Designing a minibinder against the transcriptional regulator MraZ

A phenylalanine projects from a helix near the C-terminus of MraZ, in a small hydrophobic patch bordered by arginines. The starting design, a minibinder of 65 residues in four helices, covers this patch. Every structure and binding outcome described here is a computer prediction, not a laboratory measurement.

Target sequence: MIRFSAKHSALIDDKGRVVLPSSLKKAMGELADLPLVIEKDIYKPCLNIFPEKYWNQRLELIERQLNQFDEEDDDLLADIYENYTTVTMAPNGRINIPADFMEYAGISREVVFIGKGKSIRMWDEAQYNTAREGRKPLREMFRERLGNNPENSEG

Starting binder sequence: SMTKLQQLAQLVKDNPGLTMEEFEDFIRRAMRARGFSEKAVQELLDEVDEYSLDTLKKIVIEEAQ

Predicted complex (target, then binder):
């Protein structure tokens, strides 16, 4: 089973060409020779990268859930279909990020790839760093929200 | 009597193939069970999204001790 992990830095050129970090390529195994899906993240100015197999599984789950609700969900599906594309990876690990995806994510030159299990997240490095400014330390939030009983008023 | 953090650490240890989606789902369910607001849930998940799964696993195991 594929597991993408860790944080990796890379450089992308003005034509959208970037070499995927070798550990992420190796983690794909045989899926590296099959299409990849690049998706504009719905909430954050970043991109999500999936092996097509995992994308199709994820899309099927989404489509099933939306078919259970009103017709406004059809507009959401149309947005999903318009906001992803497929690419192929060259033998050396190079992929081409389409220009409109680079513009959406504000990607210029320095990028960060973050392994997230079955997917890879890709950020402009400056925007990645900005998204982390002013946040509580993660460890503190884990303790407060998942750790020992917080201050309680339970009776 | 295990805290939710200890339970998450055990889940991580018992499931080498745990996905990011499963990791986040546990957090969401655990916080809701403790009565946290959806805002508080999203604040933690937004910070979690800034880290790789490997880093998150290490942090959870360390903090649960």
């Amino acid at each position: 089973m594929i597991r993408f992990s860790a944080k990796h830095s890379a450089l992308i050129d003005d034509k959208g060409r970037v070499v995927l970090p070798s550990s992420l390529k190796k983690a794909m195994g045989e899926l590296a020779d099959l299409p990849l899906v690049i998706e504009k993240d719905i909430y954050k100015p970043c991109l999500n990268i999936f092996p097509e197999k995992y994308w199709n599984q994820r899309l099927e789950l989404i489509e099933r859930q939306l078919n259970q609700f009103d017709e406004e969900d059809d507009d959401l599906l149309a947005d999903i279909y318009e906001n992803y594309t497929t690419v192929t990876m060259a033998p050396n690990g190079r992929i081409n990020i389409p220009a409109d995806f680079m513009e959406y994510a504000g990607i210029s030159r320095e990028v960060v790839f973050i392994g997230k299990g079955k997917s890879i997240r890709m950020w402009d490095e400056a925007q990645y760093n900005t998204a982390r400014e002013g946040r509580k330390p993660l460890r503190e939030m884990f303790r407060e929200r998942l750790g020992n009983n917080p201050e309680n008023s339970e009776g | 009597s295990m805290t939710k953090l200890q339970q998450l650490a055990q889940l991580v240890k018992d499931n080498p193939g745990l996905t990011m989606e499963e990791f986040e789902d546990f957090i969401r369910r655990a916080m809701r069970a403790r009565g946290f607001s959806e805002k508080a849930v999203q604040e933690l998940l937004d910070e979690v999204d800034e880290y790789s799964l490997d880093t998150l696993k290490k942090i959870v195991i360390e903090e649960a001790q």

The phenylalanine is target F142, and binder L5, L44, V48, I59 and V60 gather around it. Target L138, M141 and L146 extend the patch. At its border, binder E43 pairs with target R145, binder E47 and E50 with target R135, and binder E62 and E63 with target R139. Each variant below is built from, and compared with, the best design so far, called the working design.

1. A30S+K57Y scores level with the starting design, and neither change is kept. Alanine and serine at position 30, in helix 2, both only graze target L146. Position 57, in helix 4, has no lasting contact as lysine or tyrosine, so both changes probably lie too far out to matter much.

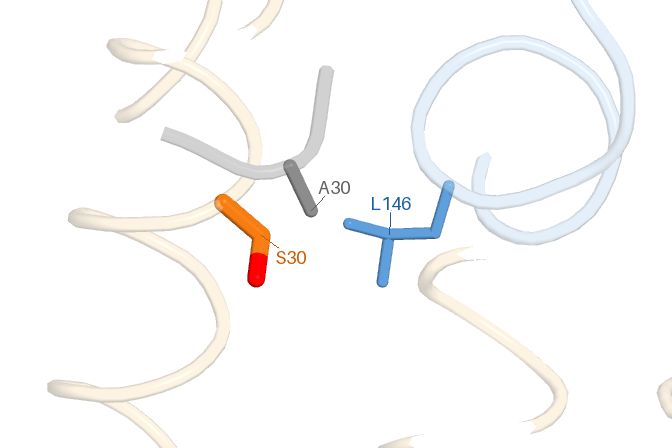
A30S is shown near target L146, with the old side chain in gray, the new one in orange and the target in blue. Only one of the repeated predictions is pictured each time, with dashes for its possible hydrogen bonds; the text goes by what most predictions agree on, which may be fewer bonds.

2. V48T+E50I leaves predicted binding about the same and is set aside. In helix 3, I50 gives up the salt bridge to target R135 and lies against Y128, A131 and R132. T48 touches target L138 where valine touched F142, and its backbone bonds to K116. Salt bridges to target K44 and K116 disappear, so gains and losses may cancel.

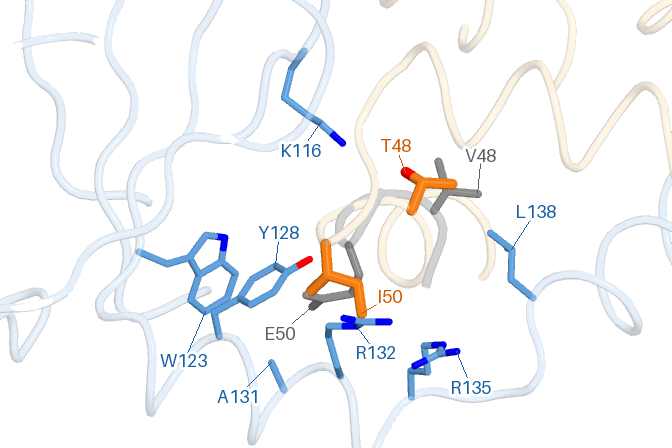
V48T and E50I are shown with target K116, W123, Y128, A131, R132, R135 and L138.

3. E47S makes no appreciable difference to the prediction and is not retained. The glutamate in helix 3 pairs with target R135 and rests on L138 and M141, whereas serine only brushes the latter two. The glutamate's contacts appear dispensable.

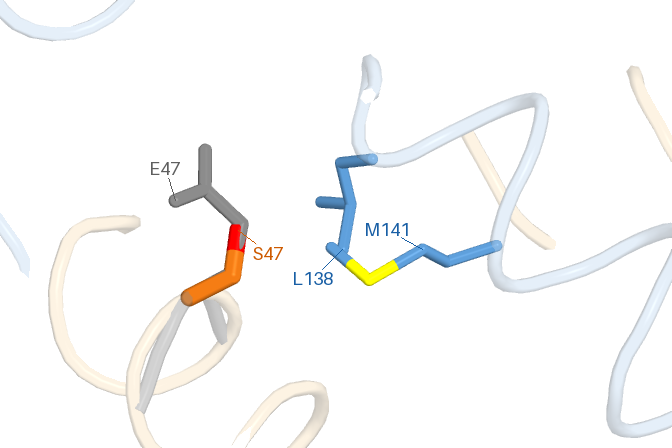
E47S is shown beside target L138 and M141, with the old binder superimposed on the new pose.

4. F36Q+E50D scores alongside the working design, which stays as it is. Q36, in a loop, lies against target R145 as phenylalanine did and adds a hydrogen bond to its backbone. The shorter acid at position 50 pairs with target R132 instead of R135, plausibly an even trade.

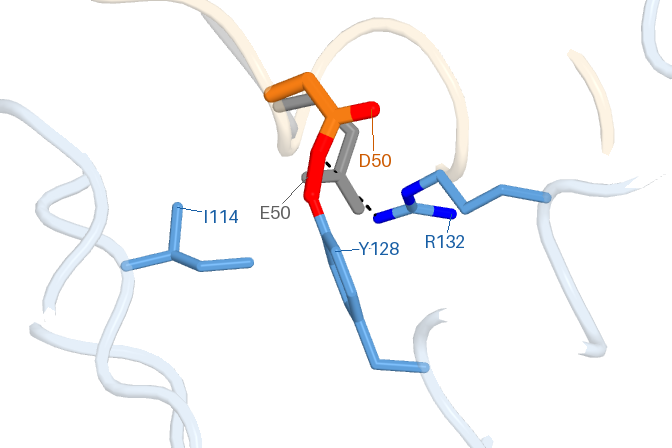
E50D is shown with target I114, Y128 and R132, with the old binder overlaid on the new pose.

5. L44F+D54M brings neither a predicted gain nor a loss and is dropped. F44, in helix 3, meets the same target residues as leucine: M141, F142 and R145. M54, in helix 4, loses the salt bridge to target R3. The binder shifts and E43 parts from target R145, yet the larger ring seems to be accommodated.

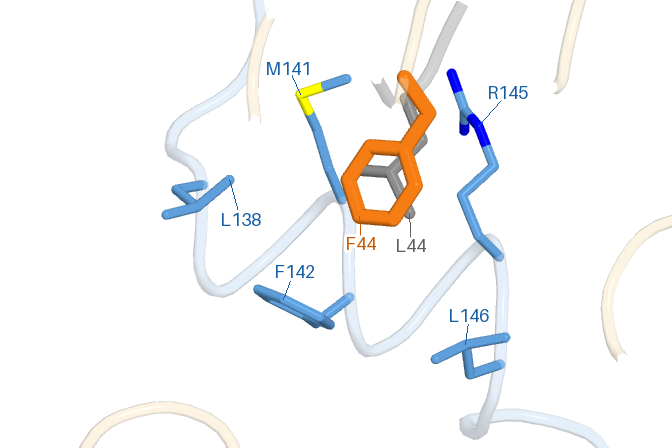
L44F is shown among target L138, M141, F142, R145 and L146.

6. E50L+S52D is predicted to strengthen binding greatly and becomes the working design. L50 exchanges the salt bridge to target R135 for packing against W123, A131, R132 and R135, with a backbone hydrogen bond to Y128. Leucine can suit such a site because arginine has a nonpolar stem beneath its charged tip. In the following loop, D52 reaches target A6 and K7, where serine had no stable partner, and binder backbone bonds form to target R3, K116 and R121. Neither change can be credited alone, and the neutral result with isoleucine in variant 2 suggests that hydrophobicity at position 50 is not the whole explanation.

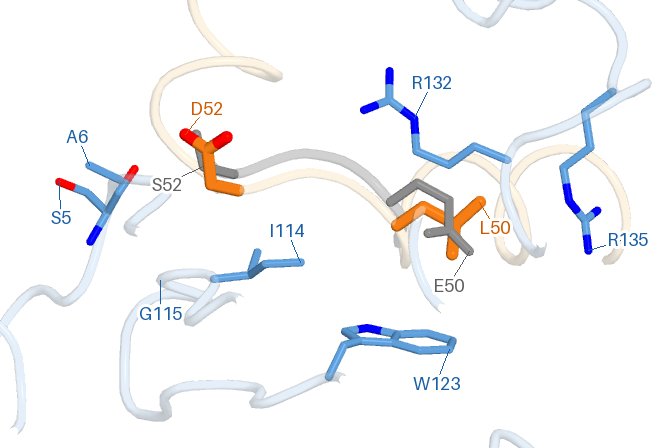
E50L and S52D are shown with target S5, A6, I114, G115, W123, R132 and R135.

7. Y51Q scores below the working design, so tyrosine stays. This loop residue lies against target R132 and L138 and hydrogen bonds to R132. Glutamine preserves only the backbone bond to target K116, and the missing side-chain contacts are a likely cause of the loss.

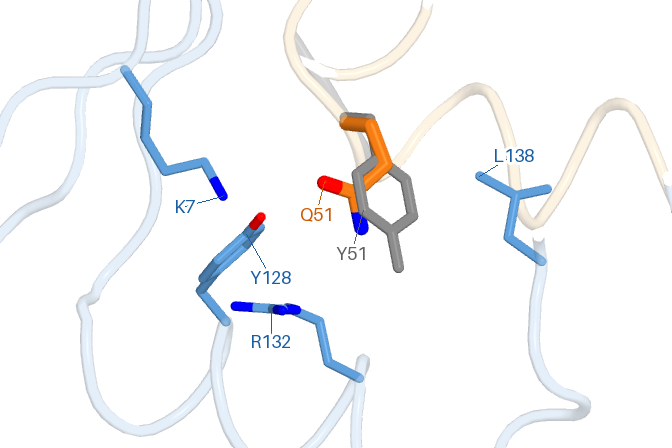
Y51Q is shown with target K7, Y128, R132 and L138.

8. A40R+Y51R leaves predicted binding essentially unchanged and is not adopted. Each new arginine approaches a like charge, R40 near target R145 and R51 near target R132. Unlike glutamine, however, R51 maintains the packing against target R132 and L138. That packing may matter more here than an aromatic ring does.

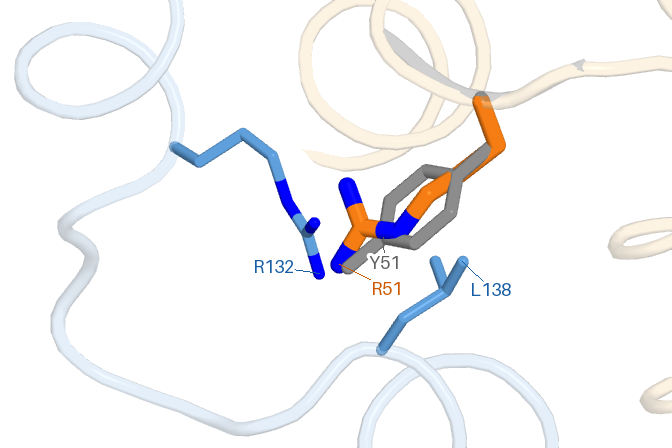
Y51R is shown beside target R132 and L138.

9. A33L+D49Y gives a large predicted loss and is discarded. Position 33, in helix 2, has no steady partner before or after. D49, in helix 3, forms salt bridges with target K44, K116 and R121. Tyrosine cannot replace these, and instead leans on target K116 and bonds through its backbone to A6 as the binder shifts. Removing the acid from this basic cluster is the likelier cause.

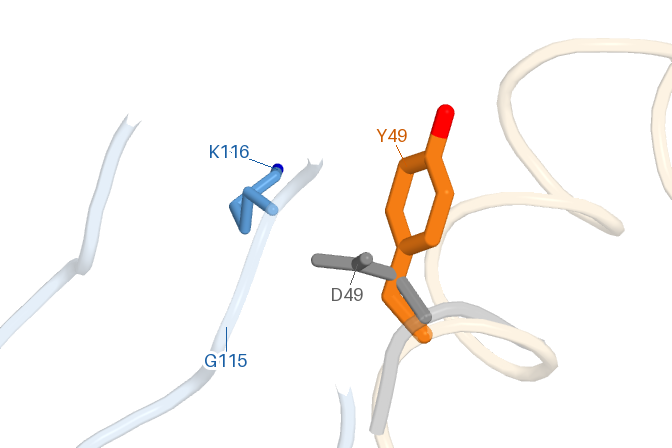
D49Y is shown near target G115 and K116, with the old binder superimposed on the new pose.

10. E47S, made this time alongside L50 and D52, scores above the working design and is carried forward. Serine gives up the salt bridge to target R135 and only skims R135, K136, L138 and M141. The contacts do not explain the gain. The same change was neutral in variant 3, so its effect seems to depend on its neighbors.

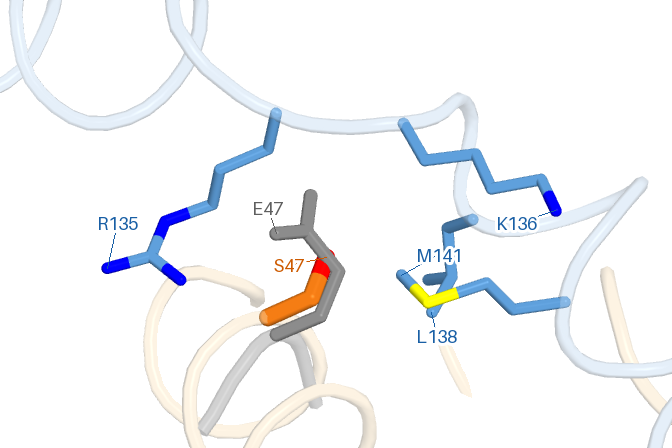
E47S is shown with target R135, K136, L138 and M141.

11. D49K+E62K is predicted to weaken binding sharply, and both acids are retained. K49 loses the salt bridges to target K44, K116 and R121, while K62, in helix 4, loses the one to target R139. Both put positive charge near a positive surface. Their shares of the loss cannot be separated, though the result agrees with variant 9 in pointing to D49.

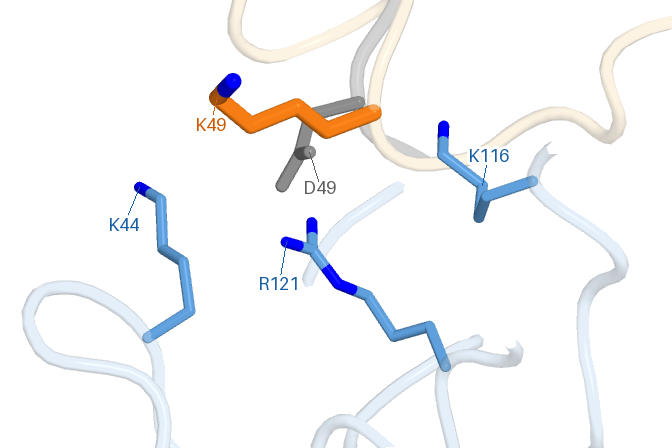
D49K is shown with target K44, K116 and R121.

12. A40I scores about even with the working design, which is unchanged. In helix 3, isoleucine preserves the backbone hydrogen bond to target R145 and adds side-chain contact with it. By itself, this added packing seems to count for little.

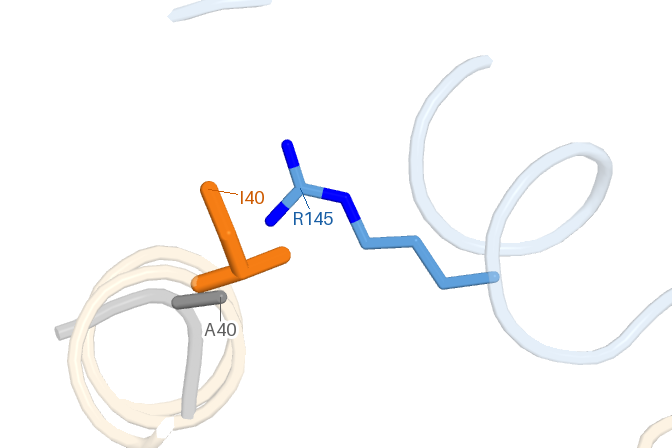
A40I is shown next to target R145.

13. L44H has little effect on predicted binding, and leucine stays. Histidine sits against target M141, F142 and R145, just as leucine and phenylalanine do. The position appears to tolerate some variety in shape and polarity.

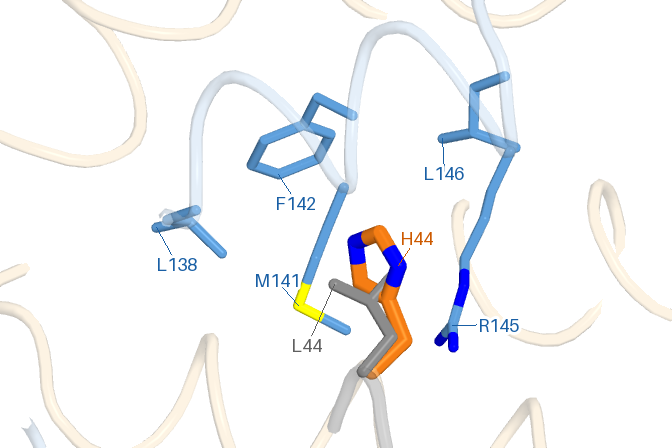
L44H is shown among target L138, M141, F142, R145 and L146.

14. L8F+A40I yields a predicted gain, and both changes enter the working design. In helix 1, F8 settles against target L146, which leucine scarcely reached, while I40 again lies on target R145. Because A40I alone was neutral on the same background, the gain probably comes from the larger hydrophobic side chain at position 8, either alone or together with I40.

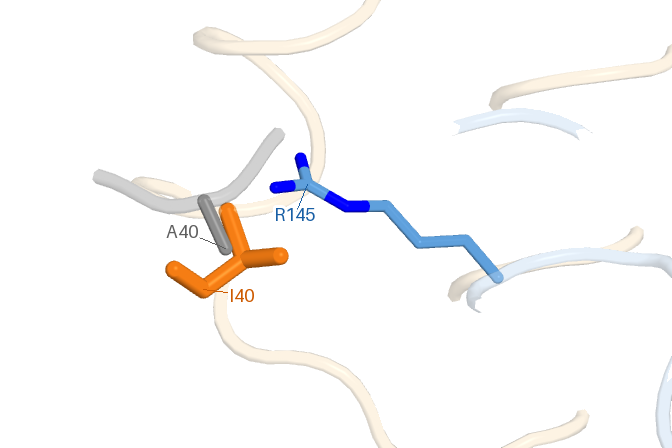
A40I is shown with target R145.

15. L44Y+L56F scores far below the working design and is rejected. Y44 touches target R145 as well as M141 and F142, and F56, in helix 4, makes fuller contact with target L138. Elsewhere, binder K4 and I40 lose their backbone bonds to target L146 and R145 respectively, and binder F23 leaves target F142. Since other rings were tolerated at position 44, the cause may be the tyrosine hydroxyl, the bulk at position 56, or crowding by both.

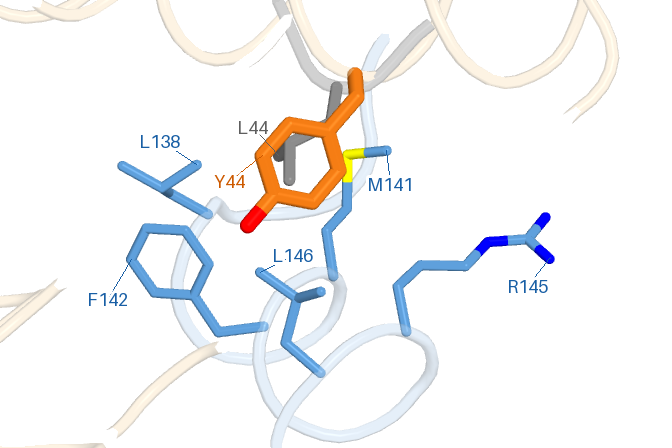
L44Y is shown among target L138, M141, F142, R145 and L146.

16. E21D+E24Q is neutral in the prediction and is not kept. Neither of these helix 2 positions has a persistent target contact before or after, which fits the lack of effect.

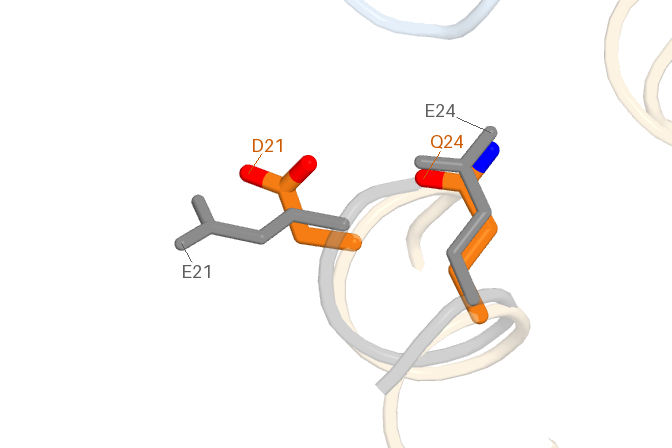
E21D and E24Q are shown with no target residue close enough to draw.

The best design overall comes from variant 14 and carries L8F+A40I+E47S+E50L+S52D. It is predicted to bind far more strongly than the starting design, and its interface is modelled with confidence.

Final binder sequence: SMTKLQQFAQLVKDNPGLTMEEFEDFIRRAMRARGFSEKIVQELLDSVDLYDLDTLKKIVIEEAQ

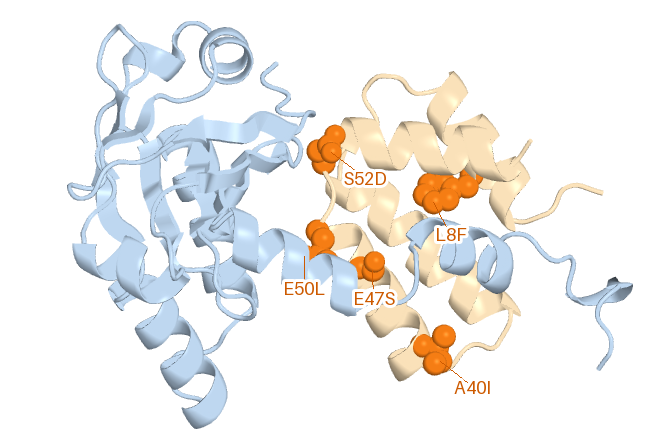
The whole final complex is shown with the target in pale blue, the binder in pale orange and the side chains that differ from the start as orange spheres.

Against MraZ, the predictions favor a hydrophobic center with an acidic border. Binder L5, F23, L44, V48, I59 and V60 cover target F142, and a phenylalanine at position 8 adds cover over target L146. Leucine at 50 and aspartate at 52 are favored as a pair, reaching target W123 and the N-terminal segment respectively. Position 51 appears to need a side chain that lies against target R132 and L138, as tyrosine and arginine do, and in this setting position 47 does better with a small serine than with glutamate.

At the border, the favored design has an acid at position 49 facing target K44, K116 and R121, with binder E43, E62 and E63 pairing with the arginines around the patch. The predictions argue against replacing D49 with an aromatic residue, reversing the charges at 49 and 62, putting glutamine at 51, or enlarging 44 and 56 together.